Aromatic rings and aliphatic side chains line this site on an acyl-CoA thioesterase from an Alphaproteobacteria bacterium, with several arginines among them. The chemical problem for an 81-residue minibinder is to cover those greasy surfaces while accommodating the positive charges beside them.

Target: MNLWLRLIYFLFAVRFRKPIRALTPCTTPFRCWPADLDTLLHMNNSRYLAIMDIARIDLITRCGLWKKLRSRGHYPIVEAQTIRYRKSIKLFQRFTIVTHIQGWDEKSFYLTQTFMRGNEIVAEAMLKGRFLKSTRGTVPPADIMEMAGYPRLSPPIPKLIAAWAKTLVLKA

Starting binder: DDDALEEFFELFAALIAEDSRALAGSANLRVKSRYDKKSKVLEVKIEARRGDSRGVLVFVFRDGDKFVKPVELEDDYDDNQ

Modelled complex:
């Protein structure tokens, strides 16, 4: 199953998954297909990033934000992400991605995305992203969270993520 | 080999069904498949429902080709007209 068929399948199927709240960790199940493999018969490192996109769509859809944001011409972008690969994922293995919004500042959301095989962590990612307006500019995360029925004030951002975020603004 | 192709398609359809059950449960996503040996075409039909929402997604696979025929029902269907 190539990436396009996977995307079509998940965009269709996620509409029929049970709703969740935006700050609830969102678990999205996946399978490693032949088209995901590198020449060493392990899931290609670049494929992790593509599948992470689908897992974020799962969260945004299930918490009721996807249609609201799209109808306003708002779209997500990834500003930065980092991933640590712990164990390979092999052909036909099932895995999950647990996507969790950890907090936000004036412009950006901070998320974790953890790859699991059963109870075992096989990869870990931190992600900084934002929503842009089709008419130009950034949608404040507080406005988005208010749409989702949450207070505008962010929960405390975990120290590791905050430290990582500082490295993104360091001067050469 | 025709027998290897059929075995692969049967495995492929079974894995899609297993994954659909994990994603939303068999009550919300039902997967049917049919393989025609003469045409060498696998049809995988995914029927979906939750509350008032309904939909159908059809994948058609043949050796070397792929098709997607999304069919979506907007409202509840009522046969009692």

The structures are models, and whether a mutation strengthens, weakens or maintains binding is decided by computation, not experiment. Each candidate is made from the incumbent, the best design so far, and compared with it. Residues are the binder's unless marked as the target's.

Q: Would Ala22Gln with Ser53Trp be preferred over the incumbent for engaging the target?

A: No, the incumbent is predicted to bind better. Ala22, in the first helix, rests against target Pro29, whereas the longer glutamine meets target Arg94 instead. Trp53 only grazes target Arg15 and Phe16, so its large ring seems to offer little compensation.

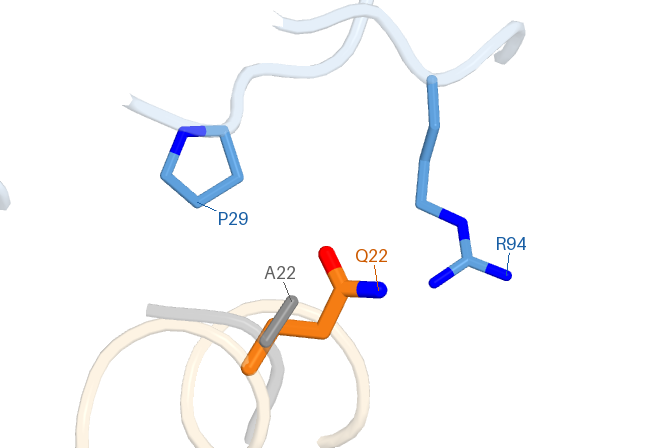
Ala22Gln near target Pro29 and Arg94, with the old side chain gray, the new one orange and target residues blue. Here and below, any dashes link polar atoms that lie close in one sampled model; the discussion ignores those that don't recur across predictions.

Q: Do Ala48Trp and Glu72Thr reduce the binder's predicted affinity?

A: Yes, it drops sharply. Ala48, on the second strand, fits against target Phe12 and Phe16. Tryptophan keeps these and adds target Arg15, but Ala22 leaves target Pro29, and Leu23 leaves target Tyr9 and Phe10. The bulky ring may force the binder to reseat. Position 72 makes no lasting contact either way.

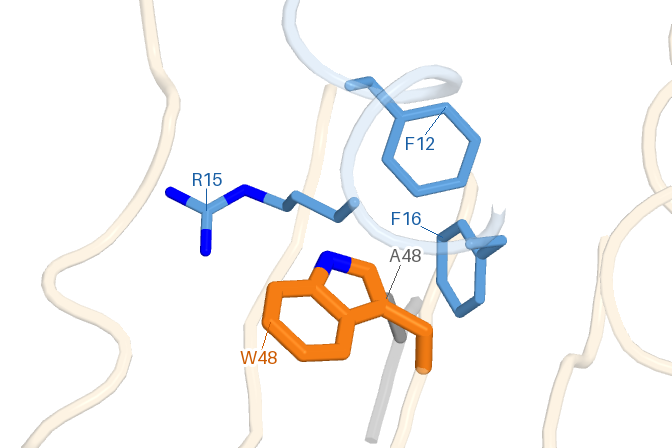
Ala48Trp with target Phe12, Arg15 and Phe16, the old binder laid onto the new pose.

Q: Would Phe59Met with Pro70Gly make a stronger or a weaker candidate?

A: Neither; it is modelled as about equivalent. Methionine covers target Leu5 and Tyr9 as phenylalanine did, suggesting that a flexible hydrophobic chain can stand in for the ring. Loop position 70 stays clear of the target. The incumbent remains.

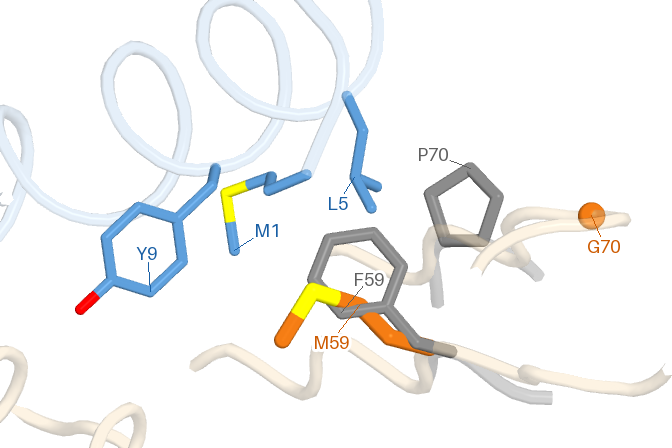
Phe59Met and Pro70Gly with target Met1, Leu5 and Tyr9.

Q: How do Leu29Val and Arg50Gln affect the bound state?

A: It is predicted to be strongly destabilised. The shorter valine loses leucine's contact with target Phe16. Gln50 still lies against that ring but lacks arginine's hydrogen bond to the backbone of target Arg15. Either loss could be responsible.

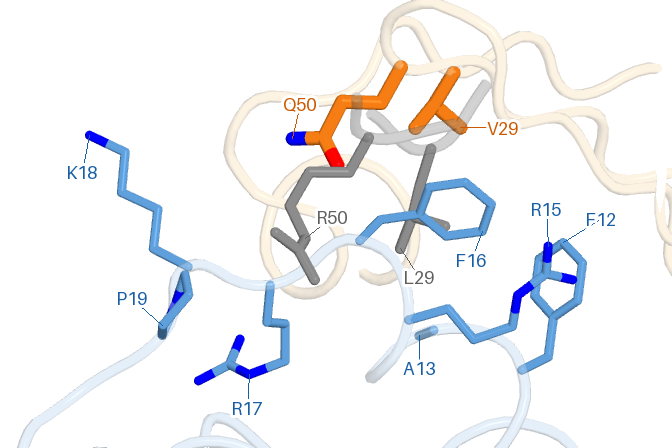
Arg50Gln and Leu29Val with target Phe12, Ala13 and the stretch from Arg15 to Pro19.

Q: What is the effect of Asp19Phe and Arg54Met on binding?

A: Strongly negative, by prediction, and the model cannot place the binder reliably. Asp19 formed a salt bridge with target Arg31, which phenylalanine cannot do. Arg54 only brushed target Phe16, making the lost acid the likelier cause, though it is not tested alone.

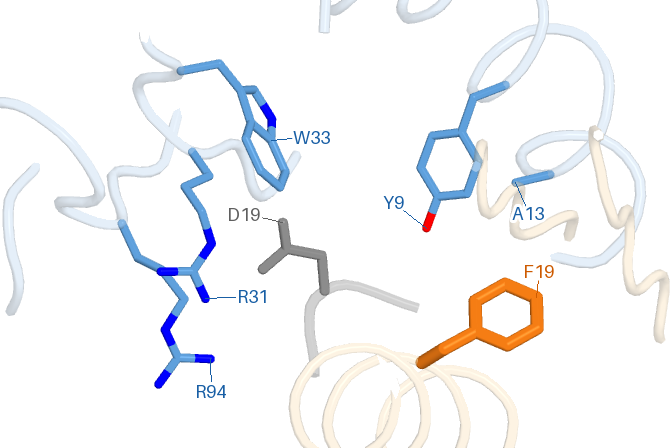
Asp19Phe with target Tyr9, Ala13, Arg31, Trp33 and Arg94, the variant laid onto the earlier design's pose.

Q: Should Leu15Tyr with Ala24Tyr bind worse than the incumbent?

A: No, about the same is expected. Tyr15 keeps leucine's partners, target Arg31, Trp33 and Phe92. Tyr24 exchanges alanine's contact with target Arg17 for target Phe12, Ala13 and Phe16, while Ile46 and Ala48 lose target Phe12. Gains and losses may cancel, and neither mutation is kept.

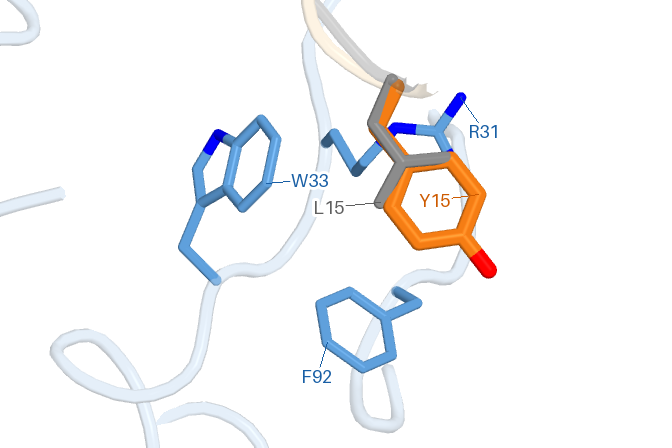
Leu15Tyr with target Arg31, Trp33 and Phe92.

Q: Would Leu23Ala with Ile46Val be preferred over the incumbent?

A: No, it is predicted to bind far worse, with no dependable bound arrangement. Leu23 lay among target Tyr9, Phe10, Arg17 and Pro29, and Ile46 against target Tyr9 and Phe12. Trimming both probably leaves hydrophobic space unfilled around the target's tyrosine.

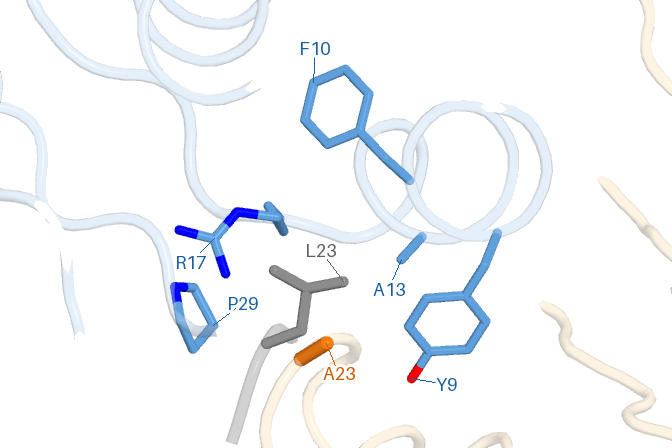
Leu23Ala with target Tyr9, Phe10, Ala13, Arg17 and Pro29.

Q: Do Phe59His and Lys66Ser lower the computed affinity?

A: Yes, greatly. Histidine keeps target Tyr9 but loses target Leu5, which Ser66 only skims. Since methionine was tolerated at 59, hydrophobic character may matter more there than having a ring, although the serine could share the blame.

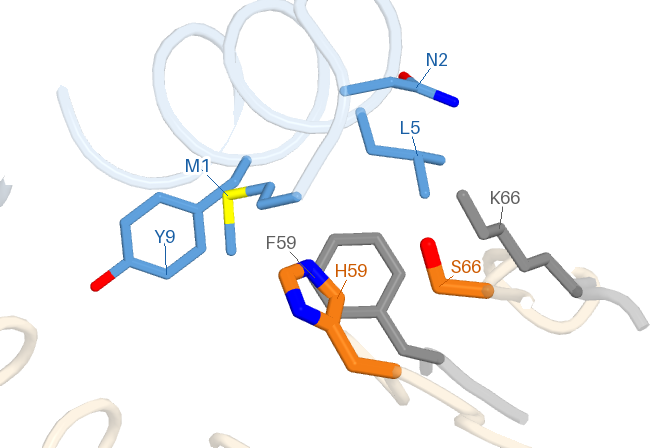
Phe59His and Lys66Ser with target Met1, Asn2, Leu5 and Tyr9.

Q: Is a candidate with Glu10Arg and Leu15Ala stronger or weaker?

A: Neither, the prediction says, so the incumbent stays. Ala15 still touches target Arg31 and Trp33 but falls short of target Phe92, suggesting that leucine gains little from that reach. The charge reversal at 10 has no steady partner on the target.

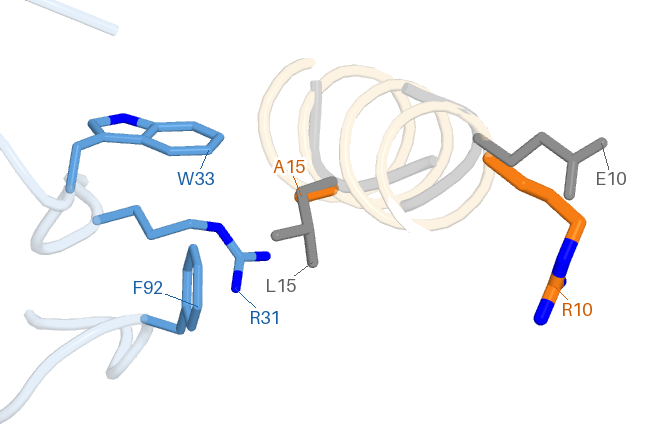
Leu15Ala and Glu10Arg with target Arg31, Trp33 and Phe92.

Q: What do Asn28Gly and Arg62Lys do to the bound state?

A: They destabilise it in the model. Glycine gives up a faint touch on target Phe16, Ala24 loses target Arg17, and position 62 is off the interface throughout. These small changes hardly explain the result; glycine may loosen the first strand.

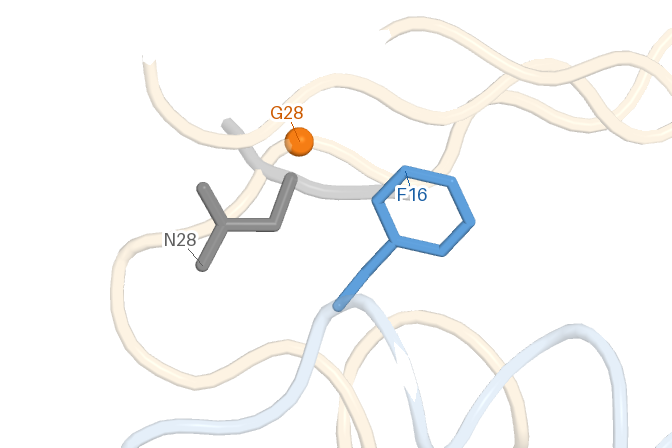
Asn28Gly with target Phe16.

Q: What is the predicted effect of Leu15Phe and Lys66Ala?

A: Positive, and this candidate becomes the incumbent. Phe15 meets target Arg31, Trp33 and Phe92 as leucine did, but a flat ring may suit those aromatic and guanidinium groups better. Ala66 packs against target Leu5, where lysine made no lasting contact, so both mutations may contribute.

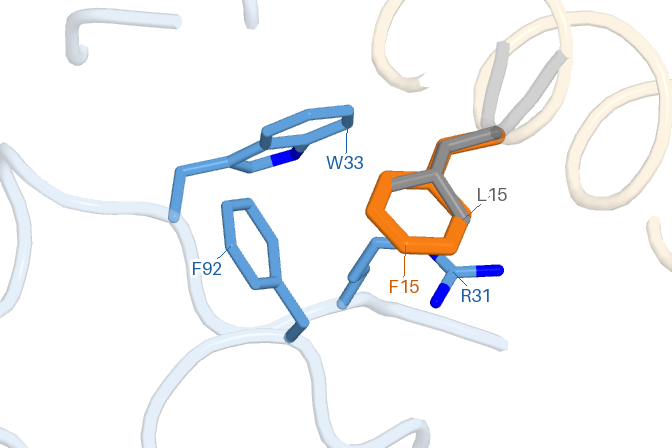
Leu15Phe with target Arg31, Trp33 and Phe92.

Q: Should Ala22Leu with Leu73Val bind worse than this new incumbent?

A: Yes, worse binding is expected. Like glutamine earlier, Leu22 trades target Pro29 for target Arg94, hinting that only a small side chain sits well beside the proline. Val73 keeps target Phe12 and adds target Arg15, without rescuing the pair.

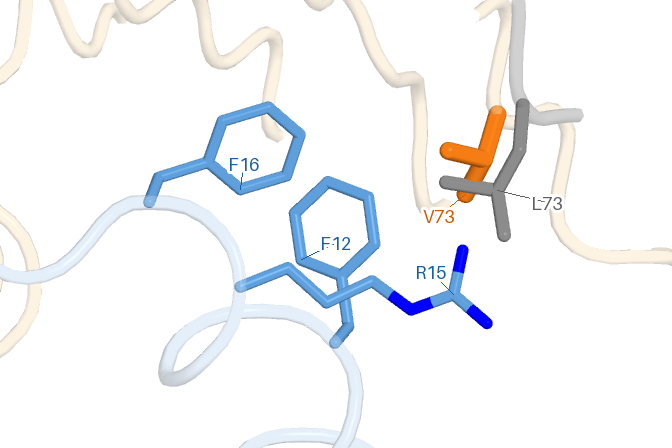
Leu73Val with target Phe12, Arg15 and Phe16.

Q: Would Ala24Val with Ala48Asn be preferred for engaging the target?

A: No, the incumbent is computed to bind better. Val24 shifts from target Arg17 to target Ala13 and Phe16, while Asn48 loses alanine's hold on target Phe12 and Phe16. A polar amide probably suits those rings poorly. Taken with the tryptophan result, this suggests that 48 should be small and nonpolar.

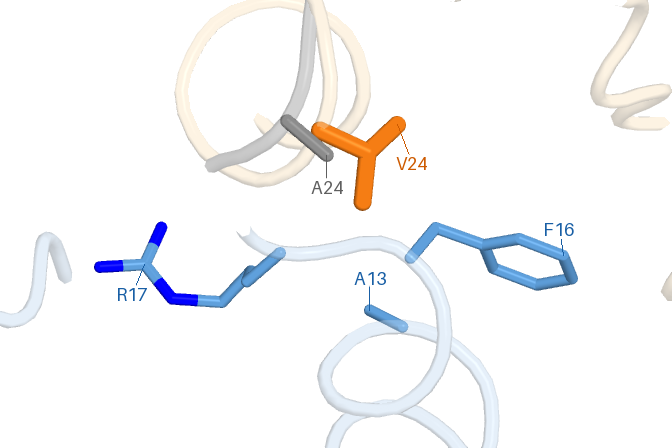
Ala24Val with target Ala13, Phe16 and Arg17.

Q: Do Leu23Ala and Leu57Met reduce predicted affinity?

A: Yes, severely, and no trustworthy complex emerges. Leu23 filled the space among target Tyr9, Phe10, Ala13, Arg17 and Pro29, and Leu57 touched target Tyr9 and Phe12. Leu23Ala has now given this result with different companions, which points to that leucine as an anchor.

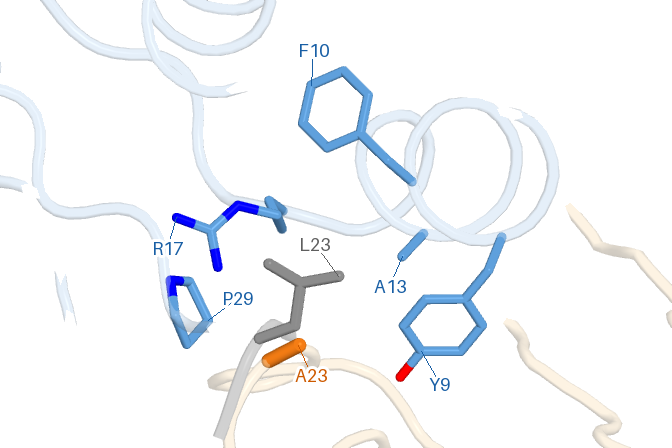
Leu23Ala with target Tyr9, Phe10, Ala13, Arg17 and Pro29.

Q: Do Phe15Ala and Asp79Leu make a stronger or a weaker candidate?

A: Weaker, in the model. Alanine retains target Arg31 and Trp33 but loses target Phe92, and position 79 has no steady contact before or after. Alanine roughly matched leucine earlier, so the phenylalanine ring appears to supply something neither does.

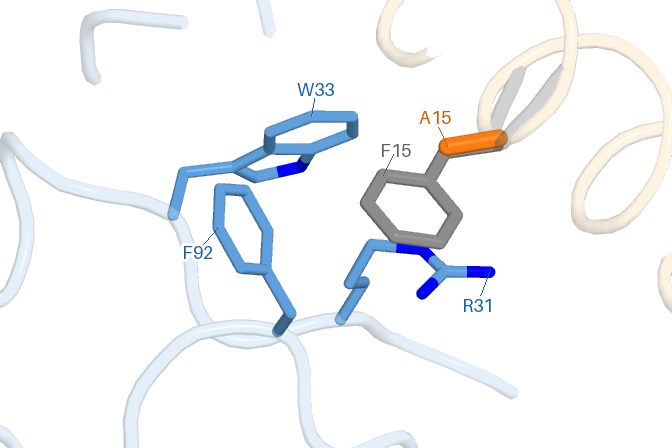
Phe15Ala with target Arg31, Trp33 and Phe92.

Q: How does the bound state respond to Leu29Ser and Asn80Tyr?

A: It is predicted to be much less stable. Small, polar Ser29 loses target Phe16, and Ser20 loses a hydrogen bond to target Tyr9. Position 80 stays off the interface, so losing the leucine is the more plausible cause, as it may have been with valine.

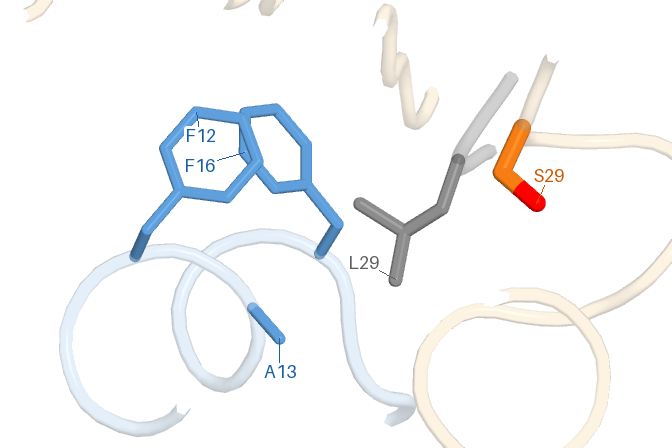
Leu29Ser with target Phe12, Ala13 and Phe16.

Q: What is the effect of Glu18Lys and Leu29Phe on binding?

A: Very negative, by computation. Glu18 formed a salt bridge with target Arg31; lysine brings a like charge and hardly touches target Arg31 or Arg94. Phe29 keeps target Phe16 and adds target Ala13, but Leu73 loses target Phe12. Charge repulsion, crowding by the ring, or both could be at work.

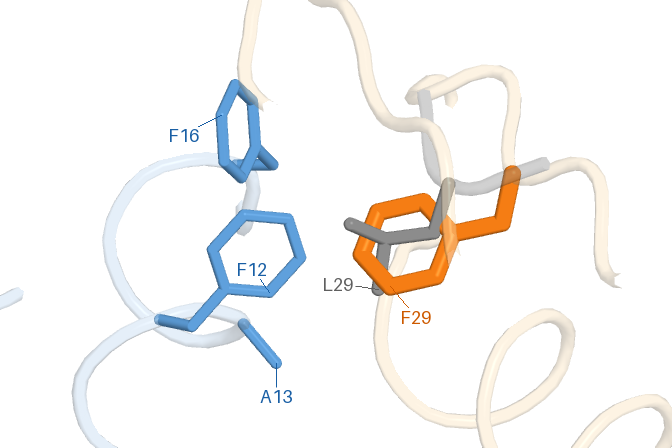
Leu29Phe with target Phe12, Ala13 and Phe16.

Q: Should Phe12Val with Ala24Met bind worse than the incumbent?

A: No, it is predicted to bind far better, and both mutations are kept. Val12 holds target Trp33 while releasing target Met1, which Phe59 picks up in place of target Leu5. Met24 leaves target Arg17 to lie across target Phe12, Ala13 and Phe16. Tyrosine reached the same residues with no net gain, so methionine's flexibility may give a better fit, but its share cannot be separated from the valine's.

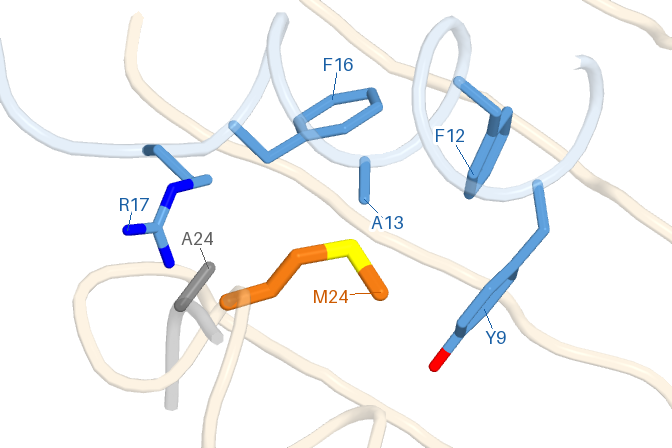
Ala24Met with target Tyr9, Phe12, Ala13, Phe16 and Arg17.

The best design overall carries Phe12Val, Leu15Phe, Ala24Met and Lys66Ala. Its interface is modelled with confidence, and it is predicted to bind far better than the starting binder.

Final binder: DDDALEEFFELVAAFIAEDSRALMGSANLRVKSRYDKKSKVLEVKIEARRGDSRGVLVFVFRDGDAFVKPVELEDDYDDNQ

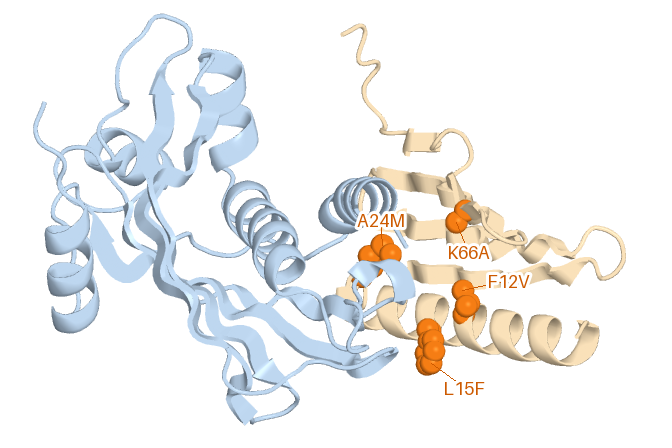
The whole final complex, with the target pale blue, the binder pale orange and side chains that differ from the start as orange spheres.

The predictions favor a binder whose first helix sets Leu23 among target Tyr9, Phe10 and Pro29, with a small Ala22 beside the proline and Ser20 hydrogen-bonded to the tyrosine. The same helix does best with Val12 against target Trp33, Phe15 against target Arg31, Trp33 and Phe92, and acids at 18 and 19 to pair with target Arg31 and Arg94.

Over target Phe12 and Phe16, they favor a flexible Met24 and a small, nonpolar Ala48. Leucine is best retained at 29, since every replacement accompanied a large predicted loss, even though it shows no steady target contact in the final model. Position 59 suits phenylalanine or methionine against target Tyr9.

Because the mutations came in pairs, these preferences are inferences. They advise against shrinking 23, enlarging 22 or 48, placing polar side chains at 48 or 59, and removing or reversing the negative charges that face the target's arginines.